# Substitutions in a nanobody against a VapC family toxin

The target was a type II toxin-antitoxin system VapC family toxin from a Ktedonobacteraceae bacterium.

Target sequence: MNNIVVVDTSVVVKWIVTVSDSDIARALLAEWTNKNVRMLAPTLLVYEAVNSLYKYIRAGQMPLEDAELGLRKVIFPLVTLDNSKEPSFSLRTIALASQFHLPATYDAHYLALAEREGCELWTADT

Starting nanobody, numbered sequentially along the chain: EVQLVESGGGLVQAGGSLRLSCVASGIIIDDNFMAWYRQPPGNERDWVATIIAKFKYYADSVKGRFTVSRDNAKNTLYLQMNSLEPEDTATYYCWDLKYQIWGQGTLVTVSS

The two are predicted to dock like this:
Amino acid sequence: MNNIVVVDTSVVVKWIVTVSDSDIARALLAEWTNKNVRMLAPTLLVYEAVNSLYKYIRAGQMPLEDAELGLRKVIFPLVTLDNSKEPSFSLRTIALASQFHLPATYDAHYLALAEREGCELWTADT
Amino acid sequence: EVQLVESGGGLVQAGGSLRLSCVASGIIIDDNFMAWYRQPPGNERDWVATIIAKFKYYADSVKGRFTVSRDNAKNTLYLQMNSLEPEDTATYYCWDLKYQIWGQGTLVTVSS
């Protein structure tokens, strides 16, 4: 079937930062890369990942240099960013956010992309 | 010609140590995504360890016992294997994501 997975910020940040469930995210990375699974995300990922890593830097849990290396060498090279400008995609994003009563559309962008591609969305959020 | 060549395998008793090397030629490994896999006799290849830049990741079964590292001056990836168990018996393979190439493997046999 589809050799694509949509990944969100919670998964990709755990490739760089060691927290309680990072081992799962890192094992998935090894599996996906070895099996040539395309890891896809909306361009929103760029902003969310940068913001998420900055929170760890502020908390004193990560040096700036490690965040820069993680973005440049791990996250951005491995994740394919979808830059669709089709209005139907944006309208579907809004519809999904409304359907699930989300407080904002951020998560709905990832859901809409997974729906469009007919593939799984992998998240490390509960 | 792009090649990865593993070495350092052999027969070792349980509790022993080995250091595997993976020498790259025709490419520069730098900060590449590289990994070690192992294939136990009669089984599929299992992930062992990954290194990307300075970030290192390990399968649960080898955590605390194995260490992945590289020496860019020697264009070489290493796997230090300590506290070896018979379950670690396998052919060990080096892999580079950028070039999607495998080495030919080095056999590690751990006896009781």
């Amino acid at each position: 079937m589809n050799n694509i997975v949509v990944v969100d910020t919670s998964v990709v940040v755990k490739w760089i930062v060691t927290v309680s469930d990072s081992d799962i995210a890192r094992a998935l990375l090894a599996e996906w890369t070895n099996k040539n699974v395309r890891m896809l995300a909306p361009t929103l990922l760029v902003y969310e990942a940068v913001n998420s890593l900055y929170k760890y830097i502020r908390a004193g849990q990560m040096p700036l240099e490690d965040a820069e290396l993680g973005l440049r060498k791990v996250i951005f090279p491995l994740v394919t960013l979808d830059n669709s400008k089709e209005p139907s995609f944006s309208l579907r994003t809004i519809a999904l956010a409304s359907q699930f009563h989300l407080p904002a559309t951020y998560d709905a962008h990832y859901l809409a992309l997974a729906e469009r591609e007919g593939c799984e969305l992998w998240t490390a959020d509960t | 010609e792009v090649q990865l060549v593993e070495s350092g395998g052999g027969l070792v008793q349980a509790g022993g140590s080995l250091r595997l090397s993976c020498v790259a030629s025709g490419i520069i490994i730098d900060d590449n995504f590289m990994a070690w896999y192992r294939q136990p006799p009669g089984n599929e290849r299992d992930w062992v360890a990954t290194i990307i830049a300075k970030f290192k990741y390990y399968a649960d079964s080898v955590k605390g016992r194995f260490t992945v590292s590289r020496d860019n001056a020697k264009n070489t990836l290493y796997l230090q294997m300590n506290s070896l168990e018979p379950e670690d018996t396998a052919t060990y393979y080096c892999w580079d994501l950028k070039y999607q190439i495998w080495g030919q493997g080095t056999l590690v046999t751990v006896s009781s």

All structures and outcomes here were computed, so each verdict reflects a prediction and not a measurement.

## CDR2 and the target's helices

The first design carried F55E in CDR2, and it was a far poorer predicted binder than the starting nanobody. F55 had rested against target I16, L69, G70 and V74, a largely nonpolar patch. With glutamate, the nanobody could not be placed reliably, probably because a charged side chain suited that surface badly. The starting sequence remained the working design.

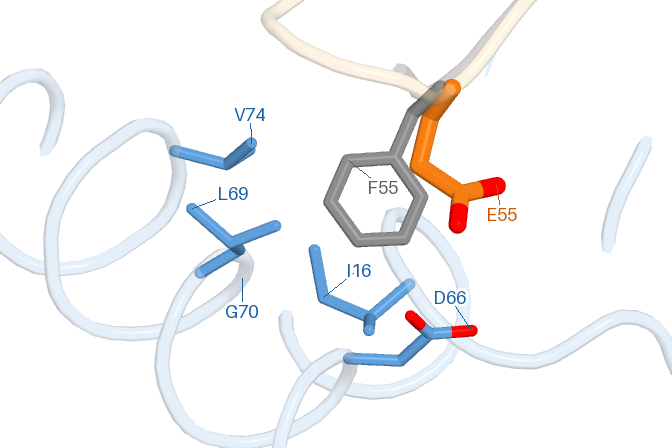
F55E laid onto the earlier design's pose, with the old side chain gray, the new one orange and target I16, D66, L69, G70 and V74 blue. Each close-up shows one of several predicted models, with close polar atoms joined by dashes; the description keeps to bonds found in a majority of the models.

With T50D, also in CDR2, predicted affinity decreased. T50 had only grazed target A30, and aspartate brushed both A30 and R26 without forming a salt bridge to the arginine. The charge may have cost solvation while gaining no partner. Threonine stayed.

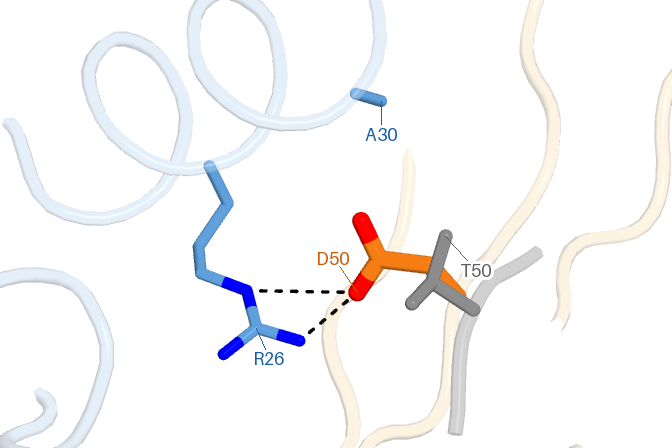
T50D beside target R26 and A30.

The predicted effect of I52Q was strongly negative. This CDR2 isoleucine had made a hydrophobic contact with target V74, and the glutamine design had no dependable binding mode. A polar amide was presumably a poor partner for valine, and I52 was retained.

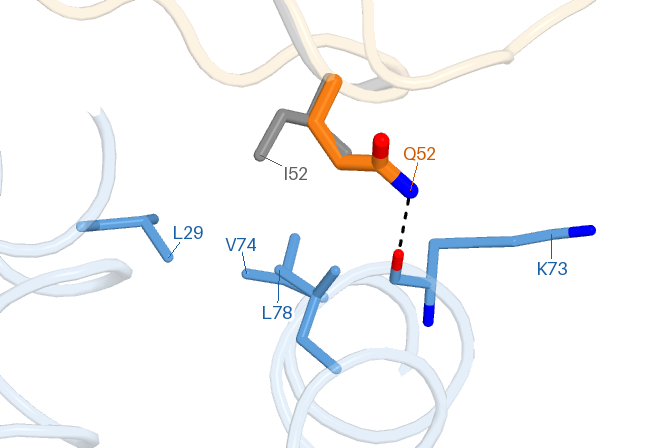
I52Q with target L29, K73, V74 and L78.

Y57D was computed to be highly unfavorable and was dropped. Y57, in CDR2, had lain against target W15 and R26 and hydrogen-bonded to the W15 backbone. Aspartate might in principle have paired with the arginine, but the position of the nanobody became uncertain. Trading a broad ring for a short, charged group was the likely cause.

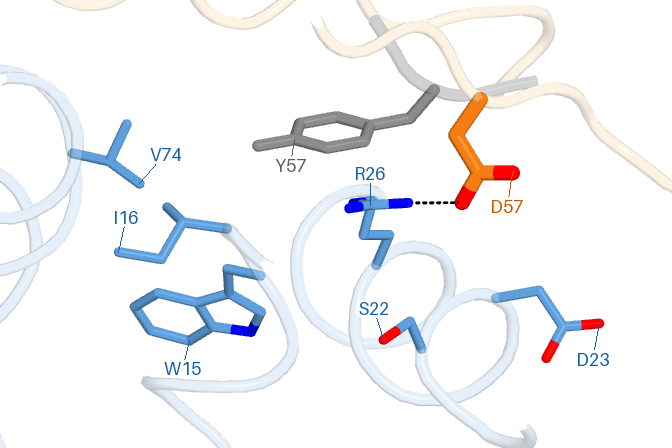
Y57D among target W15, I16, S22, D23, R26 and V74.

Y57A also gave a poorer predicted binder, though by a smaller margin. Alanine still touched target R26 but lost both the packing and the hydrogen bond with W15. Elsewhere, binder K56 gained a backbone hydrogen bond to R26, and binder K63 settled against target D23 as binder D60 left that like charge. Binder A53 lost contact with target K73. These shifts apparently did not compensate for the missing ring, and the working design was unchanged.

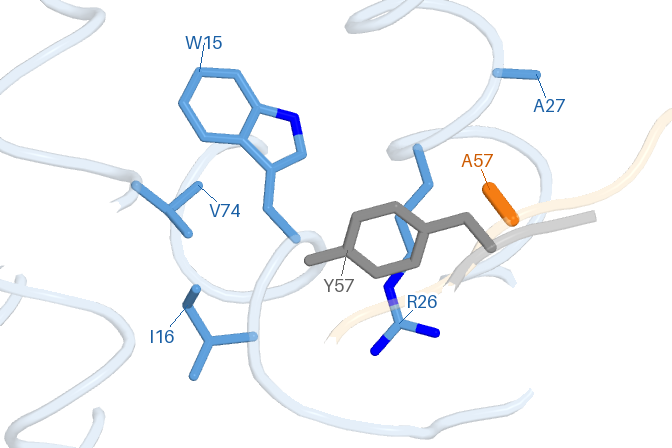
Y57A with target W15, I16, R26, A27 and V74.

## Contacts near target N34 and K73

In CDR3, W95T lowered predicted affinity and was not kept. The tryptophan had covered target T33 and N34, whereas threonine made no consistent contact with the target. It was probably too short to reach the surface that the indole had spanned.

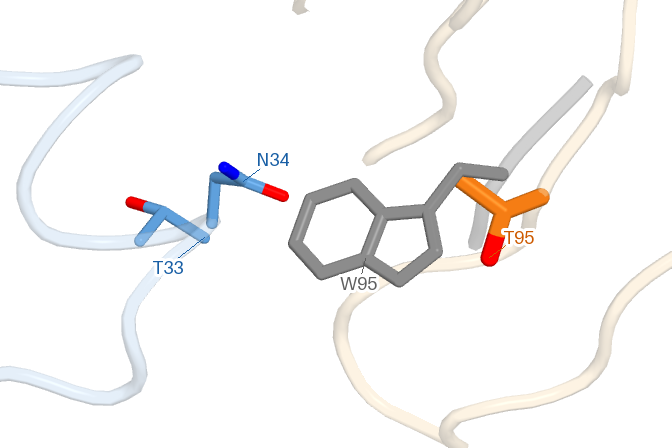
W95T next to target T33 and N34.

For A53Y in CDR2, the predicted effect was large and negative. The alanine methyl had sat against target K73, and with tyrosine the complex could not be modelled with confidence. This suggested too little room for a ring, although no clash could be established. A53 remained.

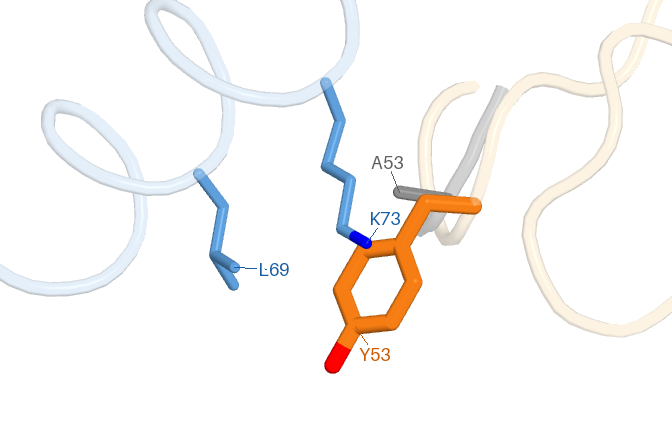
A53Y near target L69 and K73.

## The aromatic positions of CDR2

Y57F was a better predicted binder and became the working design. Phenylalanine kept the contacts with target W15 and R26 while giving up the hydrogen bond to the W15 backbone. Together with the aspartate and alanine results, this implied that the ring mattered and the hydroxyl was dispensable. The hydroxyl may have cost more to bury than its bond repaid.

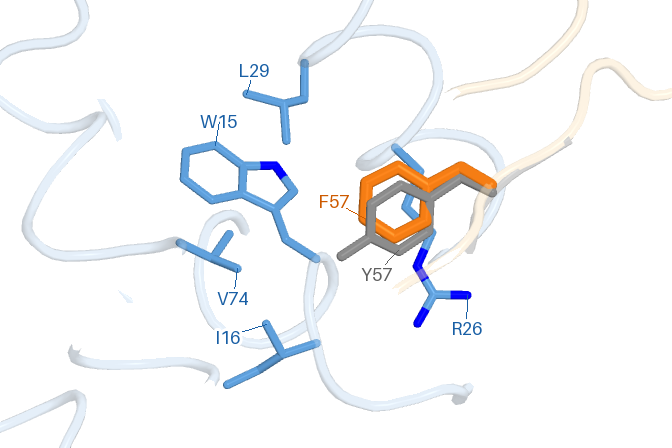
Y57F with target W15, I16, R26, L29 and V74.

On that background, F57L sharply decreased predicted affinity. Leucine held on to target R26 but lost W15, while binder F55 picked up a contact with target D66. Like alanine, leucine was nonpolar yet failed to engage the tryptophan, which pointed to a need for the reach and flat face of an aromatic ring. F57 stayed.

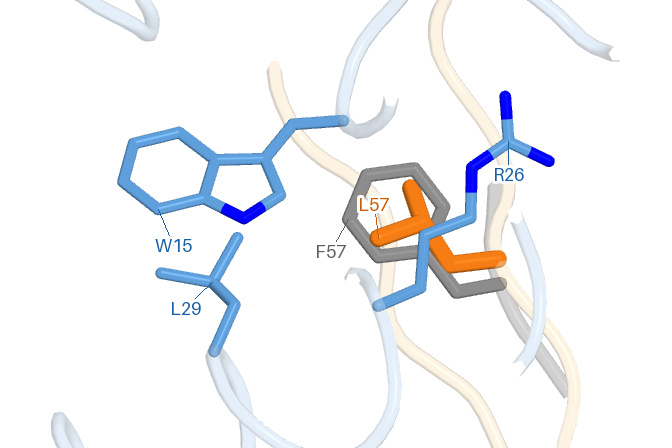
F57L beside target W15, R26 and L29.

F55L was computed to be strongly unfavorable. In place of the phenylalanine's contacts with target I16, L69, G70 and V74, the prediction offered no trustworthy arrangement of the two proteins. Since leucine preserved the nonpolar character, the patch seemed to require the ring's size or shape as well. The substitution was discarded.

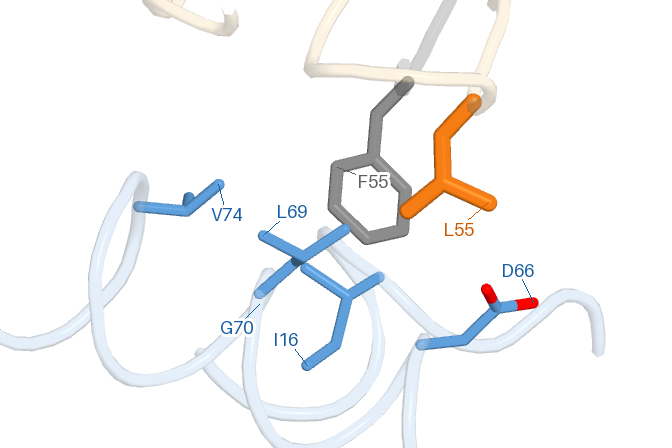
F55L with target I16, D66, L69, G70 and V74.

The design with F55P was a much poorer predicted binder, and it too was set aside. Its binding mode was unresolved. Proline offered little surface to the patch that phenylalanine had covered, and its constrained backbone may also have distorted CDR2.

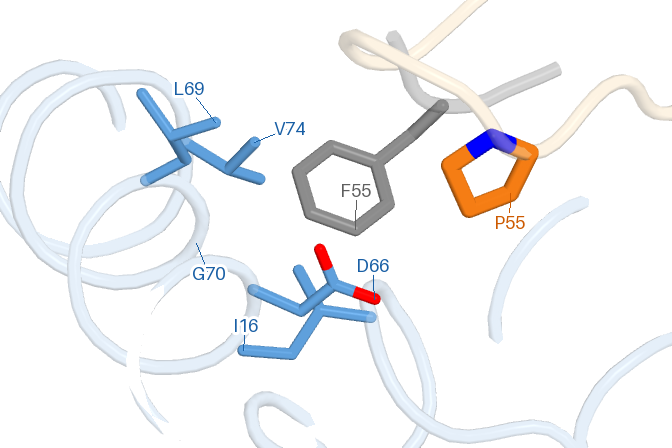
F55P with target I16, D66, L69, G70 and V74.

## Around target A30, V74 and L78

T50I had a strongly negative predicted effect. Isoleucine turned the threonine's glancing contact with target A30 into a firm one, but binder W95 lost target N34, and binder Q100 lost its hydrogen bond to N36 in a target loop. The larger side chain may have nudged CDR3 away, though the contacts did not fully explain the size of the drop. T50 was kept.

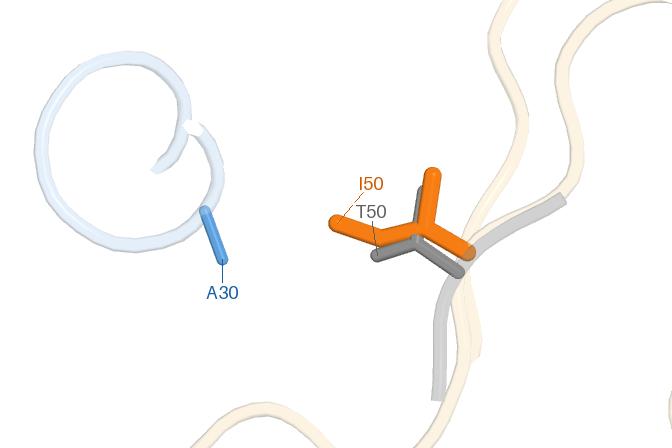
T50I facing target A30.

Predicted affinity decreased greatly with F55H, leaving the working design as it was. Histidine supplied an aromatic ring where phenylalanine had met target I16, L69, G70 and V74, yet no reliable complex emerged. Imidazole is smaller and more polar, so the results at this position together suggested a need for a ring that was both large and hydrophobic.

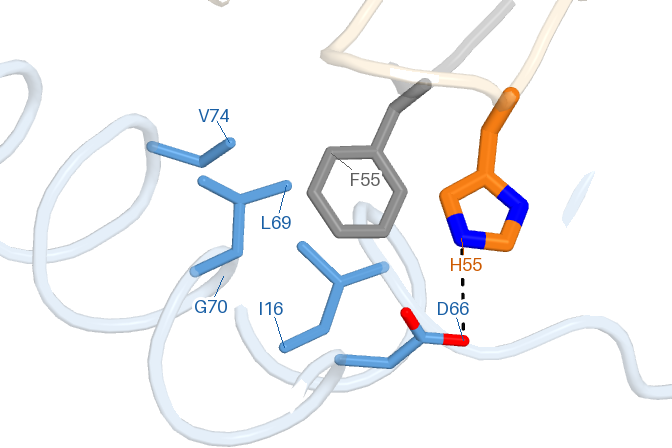
F55H with target I16, D66, L69, G70 and V74.

L97Y in CDR3 was computed to be favorable, and it joined Y57F in the working design. Leucine had touched only target T33, whereas tyrosine kept that contact and extended to L78. Binder F33 lost contact with target L29, and the hydrogen bond from binder Q100 to target N36 disappeared. The added coverage of a hydrophobic residue plausibly outweighed those losses.

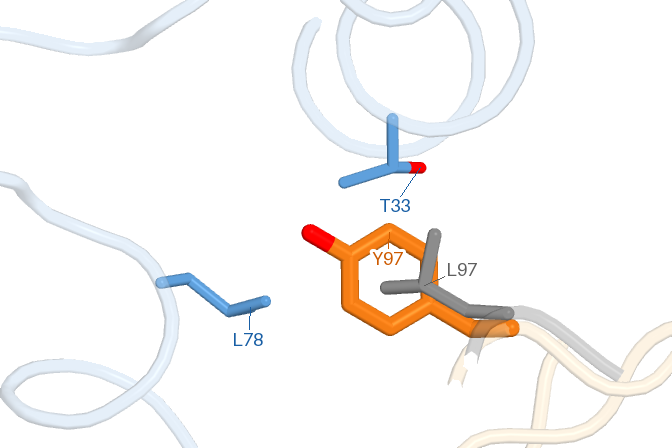
L97Y against target T33 and L78.

The next design, with T50M, was a poorer predicted binder. Where threonine had scarcely reached target A30, methionine lay against R26, L29 and A30. In the framework, binder Y37 regained a hydrogen bond to the A30 backbone, and binder W102 regained contact with target N34. These added contacts did not explain the decline. Charged, branched and flexible replacements had all fared worse than threonine, perhaps because the site favored a small, neutral residue, and T50 stayed.

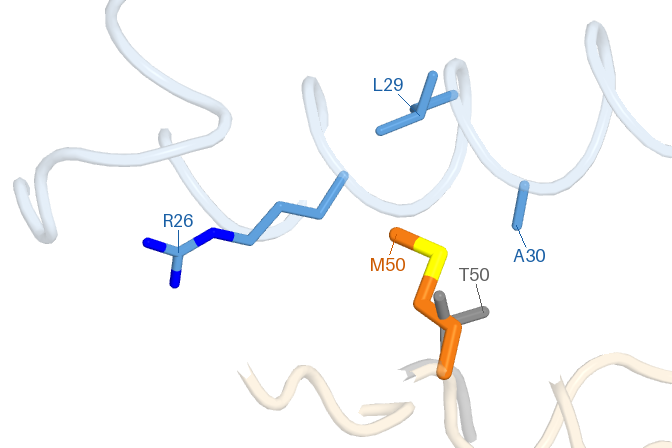
T50M with target R26, L29 and A30.

## CDR1 and target K73

D31S left predicted affinity essentially unchanged. The CDR1 aspartate had lain against target K73 and formed a salt bridge with it, and serine made a hydrogen bond to the same lysine. A neutral polar partner appeared to serve about as well as a charged one. The working design retained D31.

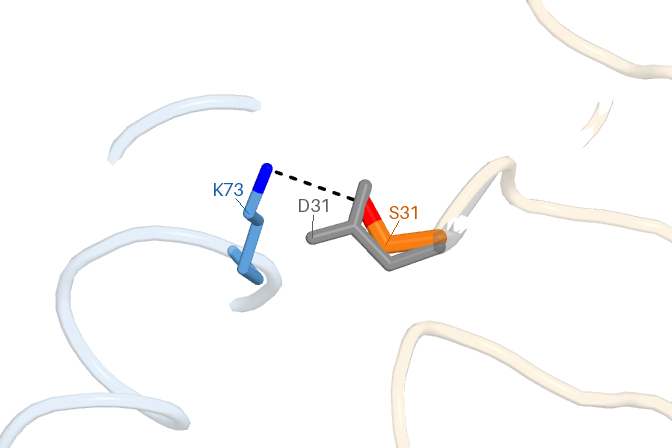
D31S beside target K73.

## The whole interface

The best design overall was Y57F+L97Y. It was a far better predicted binder than the starting nanobody, and its interface was modelled with confidence.

Final sequence: EVQLVESGGGLVQAGGSLRLSCVASGIIIDDNFMAWYRQPPGNERDWVATIIAKFKFYADSVKGRFTVSRDNAKNTLYLQMNSLEPEDTATYYCWDYKYQIWGQGTLVTVSS

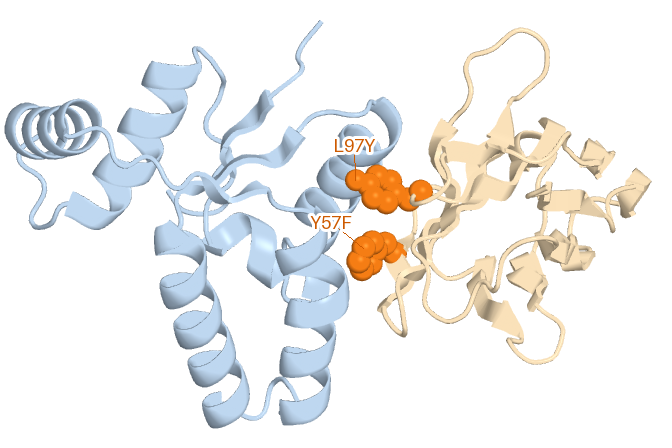
The whole final complex, with the target pale blue, the binder pale orange and the side chains that differ from the start as orange spheres.

## What the target wants from a binder

The predictions favored hydrophobic, well-fitted side chains against the target's helices, with CDR2 carrying much of the interface. Binder position 55 needed phenylalanine over target I16, L69, G70 and V74, since none of its charged, aliphatic or smaller aromatic replacements was tolerated. Position 57 needed an aromatic ring against target W15 and R26, preferably phenylalanine, which also touched L29 in the final complex. Nonpolar I52 suited target V74, and small A53 suited the space beside target L69 and K73.

In CDR3, the predictions favored large aromatics: W95 against target N34, and Y97 across target T33 and L78. In CDR1, either aspartate or serine at position 31 could partner target K73. The final complex also had salt bridges from binder K54 to target D66 and from binder K63 to target D23, along with contacts from binder F33, Y37 and W47, but none of these positions was varied.

The substitutions to avoid, according to the predictions, were those that put charge or polarity on the hydrophobic contacts, removed the rings at 55, 57 or 95, or added bulk at 53. Position 50 was best left as threonine, since additional contacts there did not bring higher predicted affinity.